Substitutions in a nanobody directed at a Lactobacillus helix-turn-helix protein

A helical phenylalanine, set among aliphatic side chains and a few polar ones, marked the modelled binding site on a helix-turn-helix domain-containing protein from Lactobacillus. All structures and outcomes were computed rather than measured, and real binding may differ.

Target sequence: MKIGQALKEERQKLGLTQEQMIKGIINKGHYSKIERGLESTSIDTLFRILLKHHIDISDFFNKVKDN

Starting nanobody: QVQLQESGGGLVQAGGSLRLSCAVSGSLSSYNIMGWYRQAPGKQREFVASILSSGYAYYRDSVKGRFTISRDNAKNTVYLQMNSLKPEDTAVYYCNAIEITSYDYGEFYNYWGQGTQVTVSS

In silico complex, binder last:
Amino acid sequence: MKIGQALKEERQKLGLTQEQMIKGIINKGHYSKIERGLESTSIDTLFRILLKHHIDISDFFNKVKDN
Amino acid sequence: QVQLQESGGGLVQAGGSLRLSCAVSGSLSSYNIMGWYRQAPGKQREFVASILSSGYAYYRDSVKGRFTISRDNAKNTVYLQMNSLKPEDTAVYYCNAIEITSYDYGEFYNYWGQGTQVTVSS
């Protein structure tokens, strides 16, 4: 699974809007492109999003690993 | 081989303080995130604190304001300063490191120390 899709799934599981997911970290327009796989994000920014919402980093990256 | 070695655990009275250390083999800058987890008898391992290579720190709500995570790149060491300790903080504390090897393919290494016992008596 690509990072953007994994982020979208975690956000939807939590019932959050895109703005709620990233408030105080990046802007919504940038995040919308990240979810659609149109832009990448830095590892630091990704971790800030995951930690903000208490998403386990190892579990998240296990979802990203396709194989 | 990556090695994480915790130290600084022990027995302390409630209200006391301890400072845990995690010494990392090689360079601390090689790890995207360092963290502390804890496990009390009969409970699942739980997140305590983490620090990104950028210096941003995150805490479990129950320790926020009492615990401080920090890193010293020159000494290749991560610290957990634990203040105002409570009996509920009693656990084995584990150091954790994550190294991302392929961001786009979700490839990473997850490293764990052997743990250090913290016991808080009332």

Numbering ran sequentially along each chain, without an antibody scheme. Initially, the binder's Asn32, Ile33, Leu52 and Ile100 surrounded that phenylalanine, target Phe47. CDR2 also met target Asp44, Arg48 and Leu51, while CDR3 covered the area around target Ile43 and Phe61.

For Tyr58 to Phe in CDR2, with Ile100 to Val and Tyr103 to Phe in CDR3, the model expected binding to hold roughly level. Binder Phe58 added target Arg48, and Val100 kept its predecessor's partners. Lacking a hydroxyl, binder Phe103 lost the hydrogen bond to the target's Thr41 backbone but reached Phe61, possibly an even trade. The starting design remained the current lead.

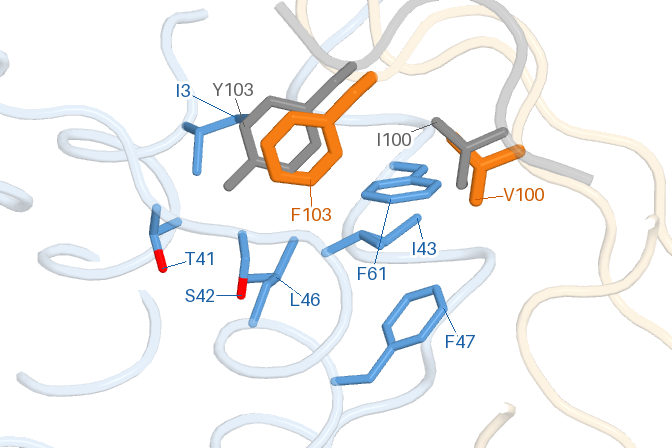
Tyr103 to Phe and Ile100 to Val, with old side chains gray, new ones orange, and target residues including Thr41, Phe47 and Phe61 blue. Dashes in these pictures mark polar contacts in a single prediction; the discussion ignores those that don't recur across predictions.

Predicted binding improved after Ile33 to Leu in CDR1 and Phe108 to Tyr in CDR3. Binder residue 33 stayed against target Phe47 while exchanging Ile57 for Leu51. The ring at binder 108 still lay against target Ser58 and Phe61, and its contact with Asn62 became a hydrogen bond, as suits an amide. Either change could have helped, and both were carried forward.

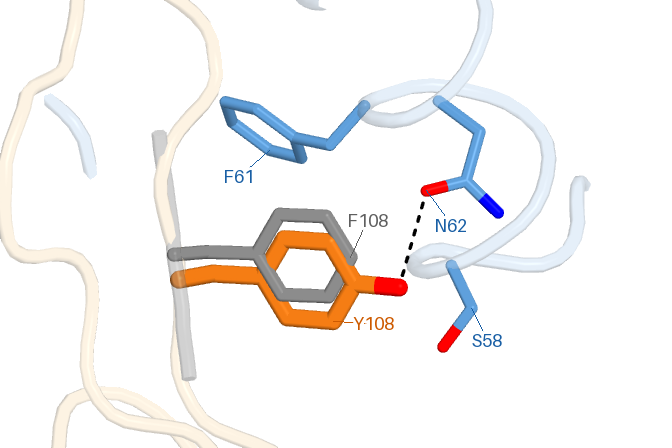
Phe108 to Tyr beside target Ser58, Phe61 and Asn62.

The takeaway for Tyr56 to Asp and Tyr58 to Arg, both in CDR2, was that modelled binding deteriorated. Binder Asp56 replaced packing against target Arg48 with a salt bridge, while Arg58 kept target Leu51 and reached the like-charged Lys52. The new ion pair may not have repaid the loss of two aromatic surfaces. Neither substitution was kept.

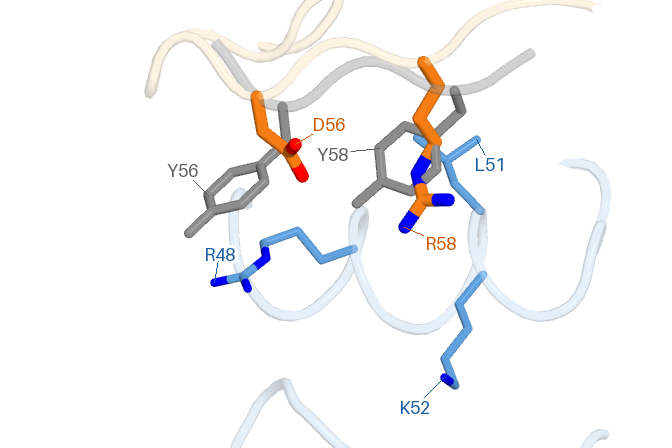
Tyr58 to Arg and Tyr56 to Asp near target Arg48, Leu51 and Lys52.

The predicted effect of Tyr103 to Leu on affinity was beneficial. Leucine retained target Ile3 and Ile43, gave up Leu46 and the Thr41 hydrogen bond, and gained Phe61, suggesting that a compact aliphatic group suited this nonpolar patch. Binder Tyr108 also moved its hydrogen bond from target Asn62 to Ser58, which lost its bond to binder Asn110. This variant became the current lead.

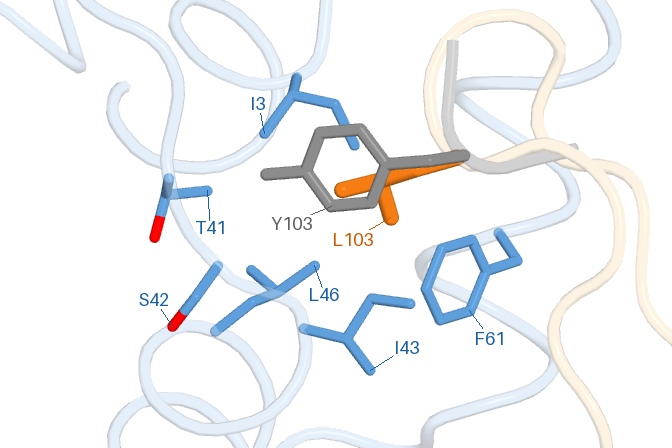
Tyr103 to Leu among target Ile3, Thr41, Ile43, Leu46 and Phe61.

With Tyr58 to Arg, Ile100 to Leu and, also in CDR3, Tyr105 to Gly, affinity was expected to decrease. Arginine added a hydrogen bond to the target's Leu51 backbone, leucine kept the existing partners, and glycine gave up faint contacts with target Val64 and Lys65. Elsewhere, CDR3 gained some contacts but lost others, including its bond to target Ser58, perhaps because the loop shifted. The current lead stood.

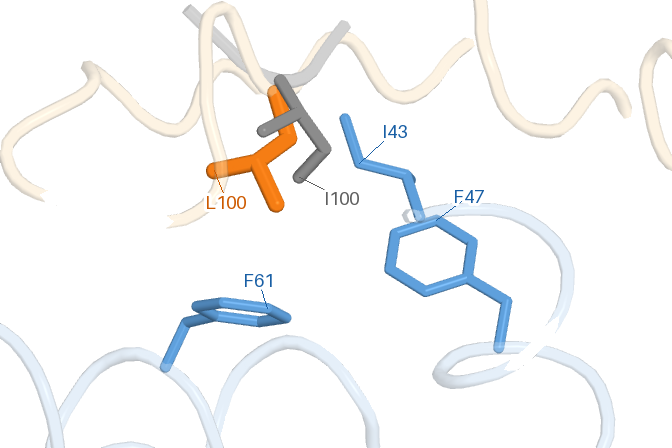
Ile100 to Leu beside target Ile43, Phe47 and Phe61.

For Asn32 to Asp in CDR1 with Ile100 to Val, the computed call was better binding. Binder Asp32 kept target Ile43 but left Phe47, while the smaller valine still reached target Ile43, Phe47 and Phe61. Binder Tyr56 gained a hydrogen bond to target Arg48, although the contacts did not clearly explain the gain. Both substitutions were adopted.

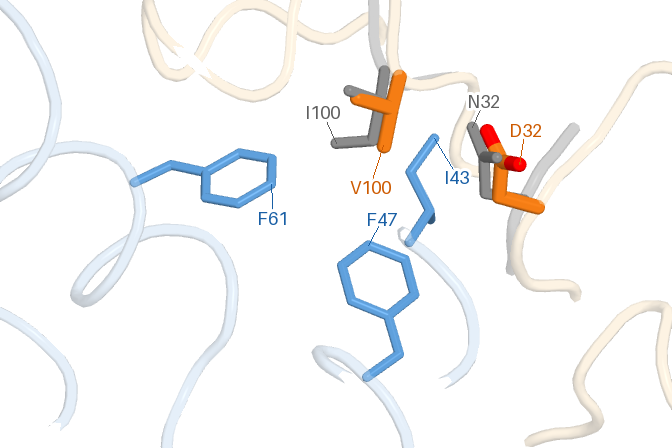
Ile100 to Val and Asn32 to Asp near target Ile43, Phe47 and Phe61.

For Tyr58 to Arg with Gly106 to Pro in CDR3, the model expected binding to fall sharply. Arginine kept target Leu51, and proline pressed against target Phe61 and Val64, which glycine had only grazed. Binder Tyr56 lost its bond to target Arg48. Proline may have constrained the loop, but arginine at 58 had accompanied earlier declines too. The variant was discarded.

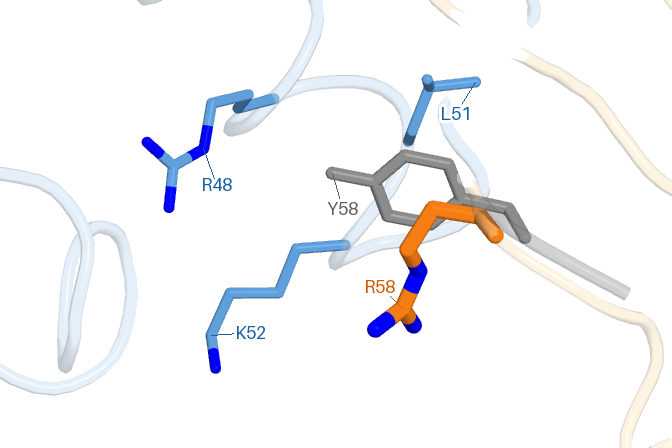
Tyr58 to Arg beside target Arg48, Leu51 and Lys52.

Predicted binding after Asp104 to Glu and Tyr108 to Phe, both in CDR3, was about unchanged. The acidic residue stayed peripheral, and either ring covered target Ser58 and Phe61, suggesting that the hydroxyl was dispensable here. Binder Asn110 regained its bond to target Ser58, while CDR2 lost contacts with target Arg48. The current lead was retained.

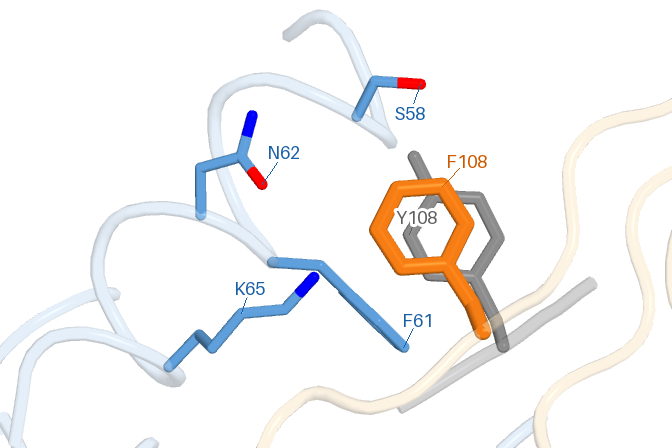
Tyr108 to Phe near target Ser58, Phe61, Asn62 and Lys65.

The takeaway for Ser54 to Asn in CDR2, with Ile98 to Val and Leu103 to Phe in CDR3, was much weaker modelled binding. Asparagine lost serine's hydrogen bond to target Asp44, and the shorter valine left target Ile57 and only brushed Phe47. Binder Phe103 exchanged target Phe61 for Ser42 and Leu46. Any of these losses could have contributed, and none of the substitutions was kept.

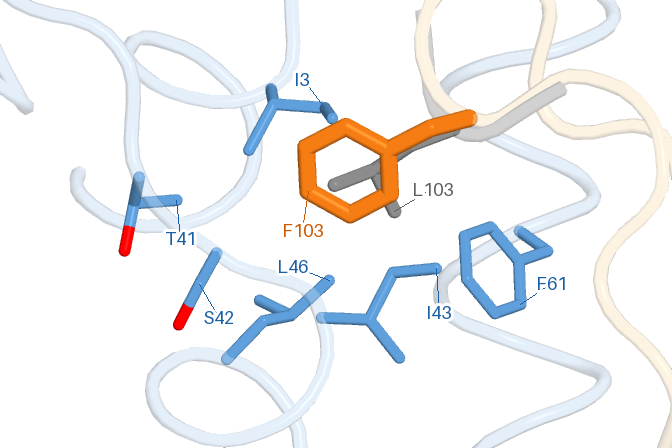
Leu103 to Phe among target Ile3, Ser42, Ile43, Leu46 and Phe61.

The predicted effect of Gly106 to Arg on affinity was strongly detrimental. Glycine had skimmed target Phe61, Val64 and Lys65, whereas arginine skimmed Lys65 and Asn67. Binder Tyr105 gained contacts, but Ile98 lost target Phe47 and Leu103 lost target Ile3. The loop may have needed glycine's small size or backbone freedom, and glycine was retained.

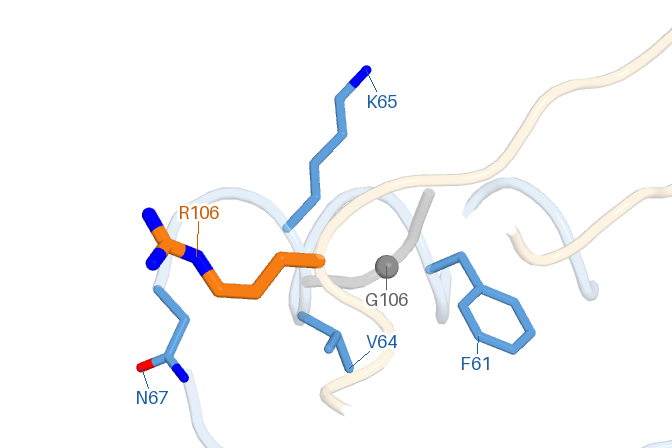
Gly106 to Arg near target Phe61, Val64, Lys65 and Asn67.

With Tyr58 to Leu, Val100 to Phe and Tyr105 to Asp, affinity was expected to decrease markedly. All three positions kept their partners, yet binder Leu33 and Leu52 left target Leu51, and Tyr56 lost its bond to target Arg48. A bulky ring at the central position 100 may have displaced its neighbours, although this was not isolated. The current lead stood.

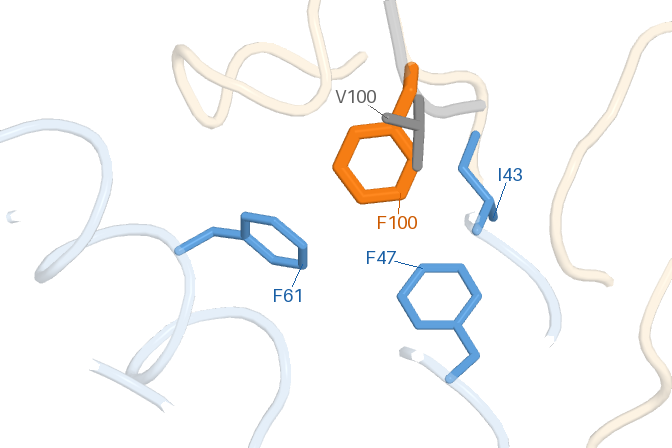
Val100 to Phe beside target Ile43, Phe47 and Phe61.

For Tyr58 to Trp, Val100 to Ile and Tyr105 to Leu, the computed call was worse binding. Tryptophan added a hydrogen bond to the target's Leu51 backbone and reached Lys52 and His54, while the other two positions kept their contacts. Binder Leu33 and Leu52 again left target Leu51, so bulk at the rim may have cost central packing. The variant was set aside.

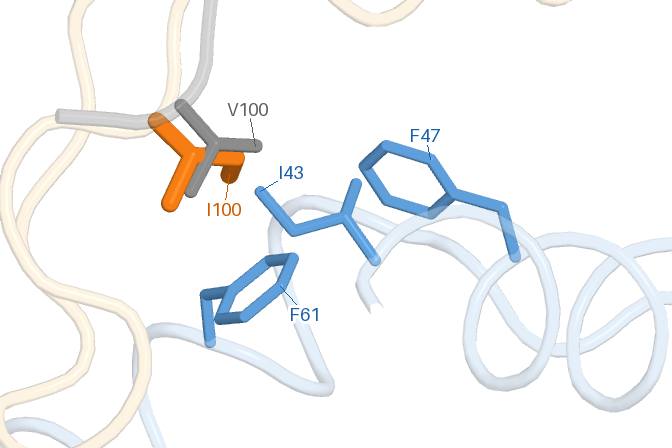
Val100 to Ile beside target Ile43, Phe47 and Phe61.

For Tyr58 to Phe with Leu103 to Arg, the model expected binding to fall steeply. Phenylalanine added target Arg48, but arginine made only glancing contacts where leucine had rested against target Ile3, Thr41, Ile43 and Phe61. Because binder Phe58 had appeared in a neutral variant, a charge at this largely nonpolar patch was the likelier cause. Neither substitution was kept.

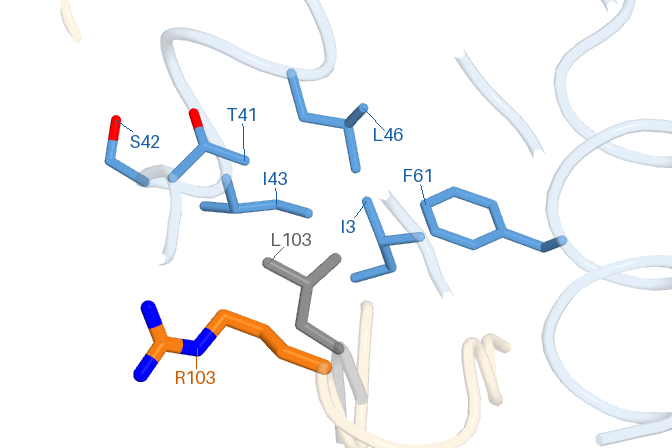
Leu103 to Arg among target Ile3, Thr41, Ile43 and Phe61.

Predicted binding improved after Asp32 to Asn, Ile98 to Phe and Thr101 to Ile. Binder Asn32 recovered target Phe47, and the new ring at 98 extended beyond target Phe47 and Ile57 to Ser58 and Phe61. CDR3 residue 101 had no stable contact in either form. Binder Tyr108 regained its bond to target Asn62, while Leu103 left target Ile43. Fuller aromatic packing was a plausible but unisolated explanation, and all three substitutions entered the current lead.

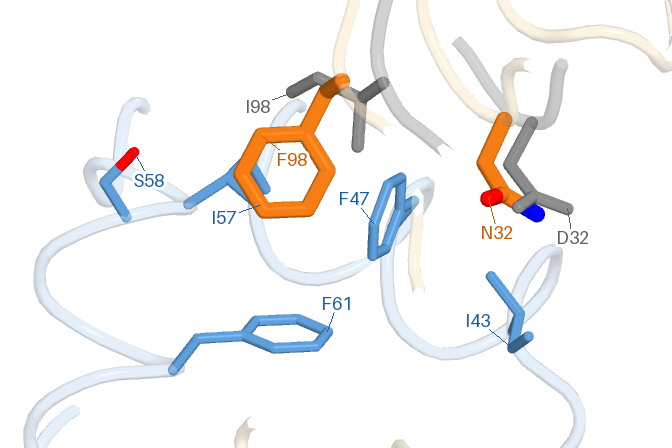
Ile98 to Phe and Asp32 to Asn near target Ile43, Phe47, Ile57, Ser58 and Phe61.

The takeaway for Ser54 to Tyr with Gly106 to Met was that modelled binding deteriorated greatly. Tyrosine preserved the hydrogen bond to target Asp44, and methionine replaced glycine's faint contacts with packing against target Ile3, Phe61 and Val64. Binder Tyr108, however, lost packing against target Ser58 and Asn62 and met Lys65, possibly through crowding. The variant was discarded.

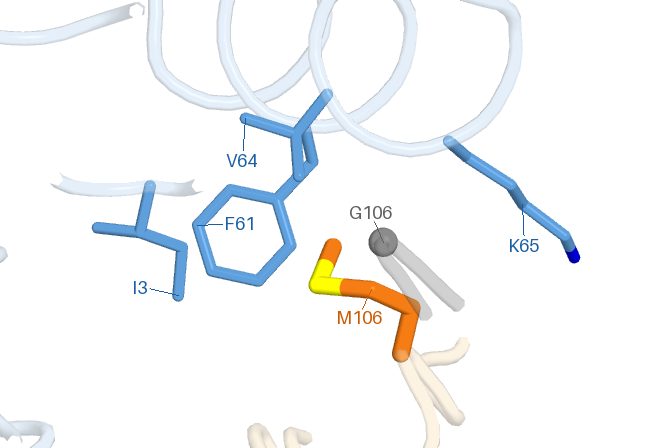
Gly106 to Met near target Ile3, Phe61, Val64 and Lys65.

The predicted effect of Leu103 to Val with Gly106 to Met on affinity was detrimental. Valine reached only target Ile43, where leucine had met Ile3, Leu46 and Phe61. Methionine covered target Ile3, Phe61, Val64 and Lys65, but apparently could not make up for the shorter neighbour or the missing glycine. The current lead was unchanged.

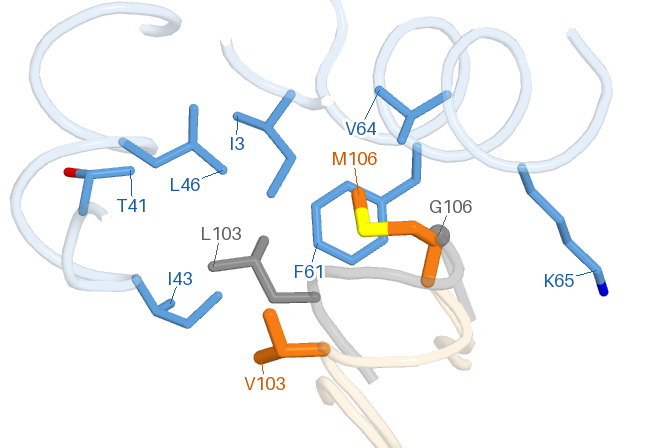
Leu103 to Val and Gly106 to Met among target Ile3, Ile43, Leu46, Phe61 and Val64.

The best design overall carried Ile33 to Leu, Ile98 to Phe, Ile100 to Val, Thr101 to Ile, Tyr103 to Leu and Phe108 to Tyr. It was predicted to bind far better than the start, with a confidently modelled interface.

Final nanobody: QVQLQESGGGLVQAGGSLRLSCAVSGSLSSYNLMGWYRQAPGKQREFVASILSSGYAYYRDSVKGRFTISRDNAKNTVYLQMNSLKPEDTAVYYCNAFEVISLDYGEYYNYWGQGTQVTVSS

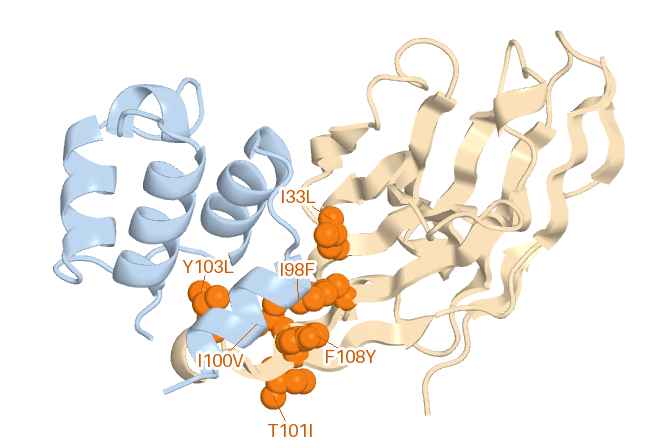
The final complex, with the target pale blue, the binder pale orange and side chains differing from the start as orange spheres.

The predictions favored closely fitted nonpolar packing around target Phe47 and Phe61, supplied by binder Leu33, Leu52, Phe98, a compact Val100 and Leu103, with Asn32 alongside. Only the benefit of Leu103 was isolated. Around this core they favored a small hydrogen-bonding serine at binder 54 for target Asp44, aromatic rings at 56 and 58 for target Arg48 and Leu51, and tyrosine or phenylalanine at 108, with binder Asn110 bonding to target Ser58. They disfavored every variant that replaced binder Gly106 and, in combinations, arginine at 58 or 103, phenylalanine at 100, valine at 98 and larger residues at 54. Extra contacts at the rim generally brought no predicted gain when central packing was disturbed.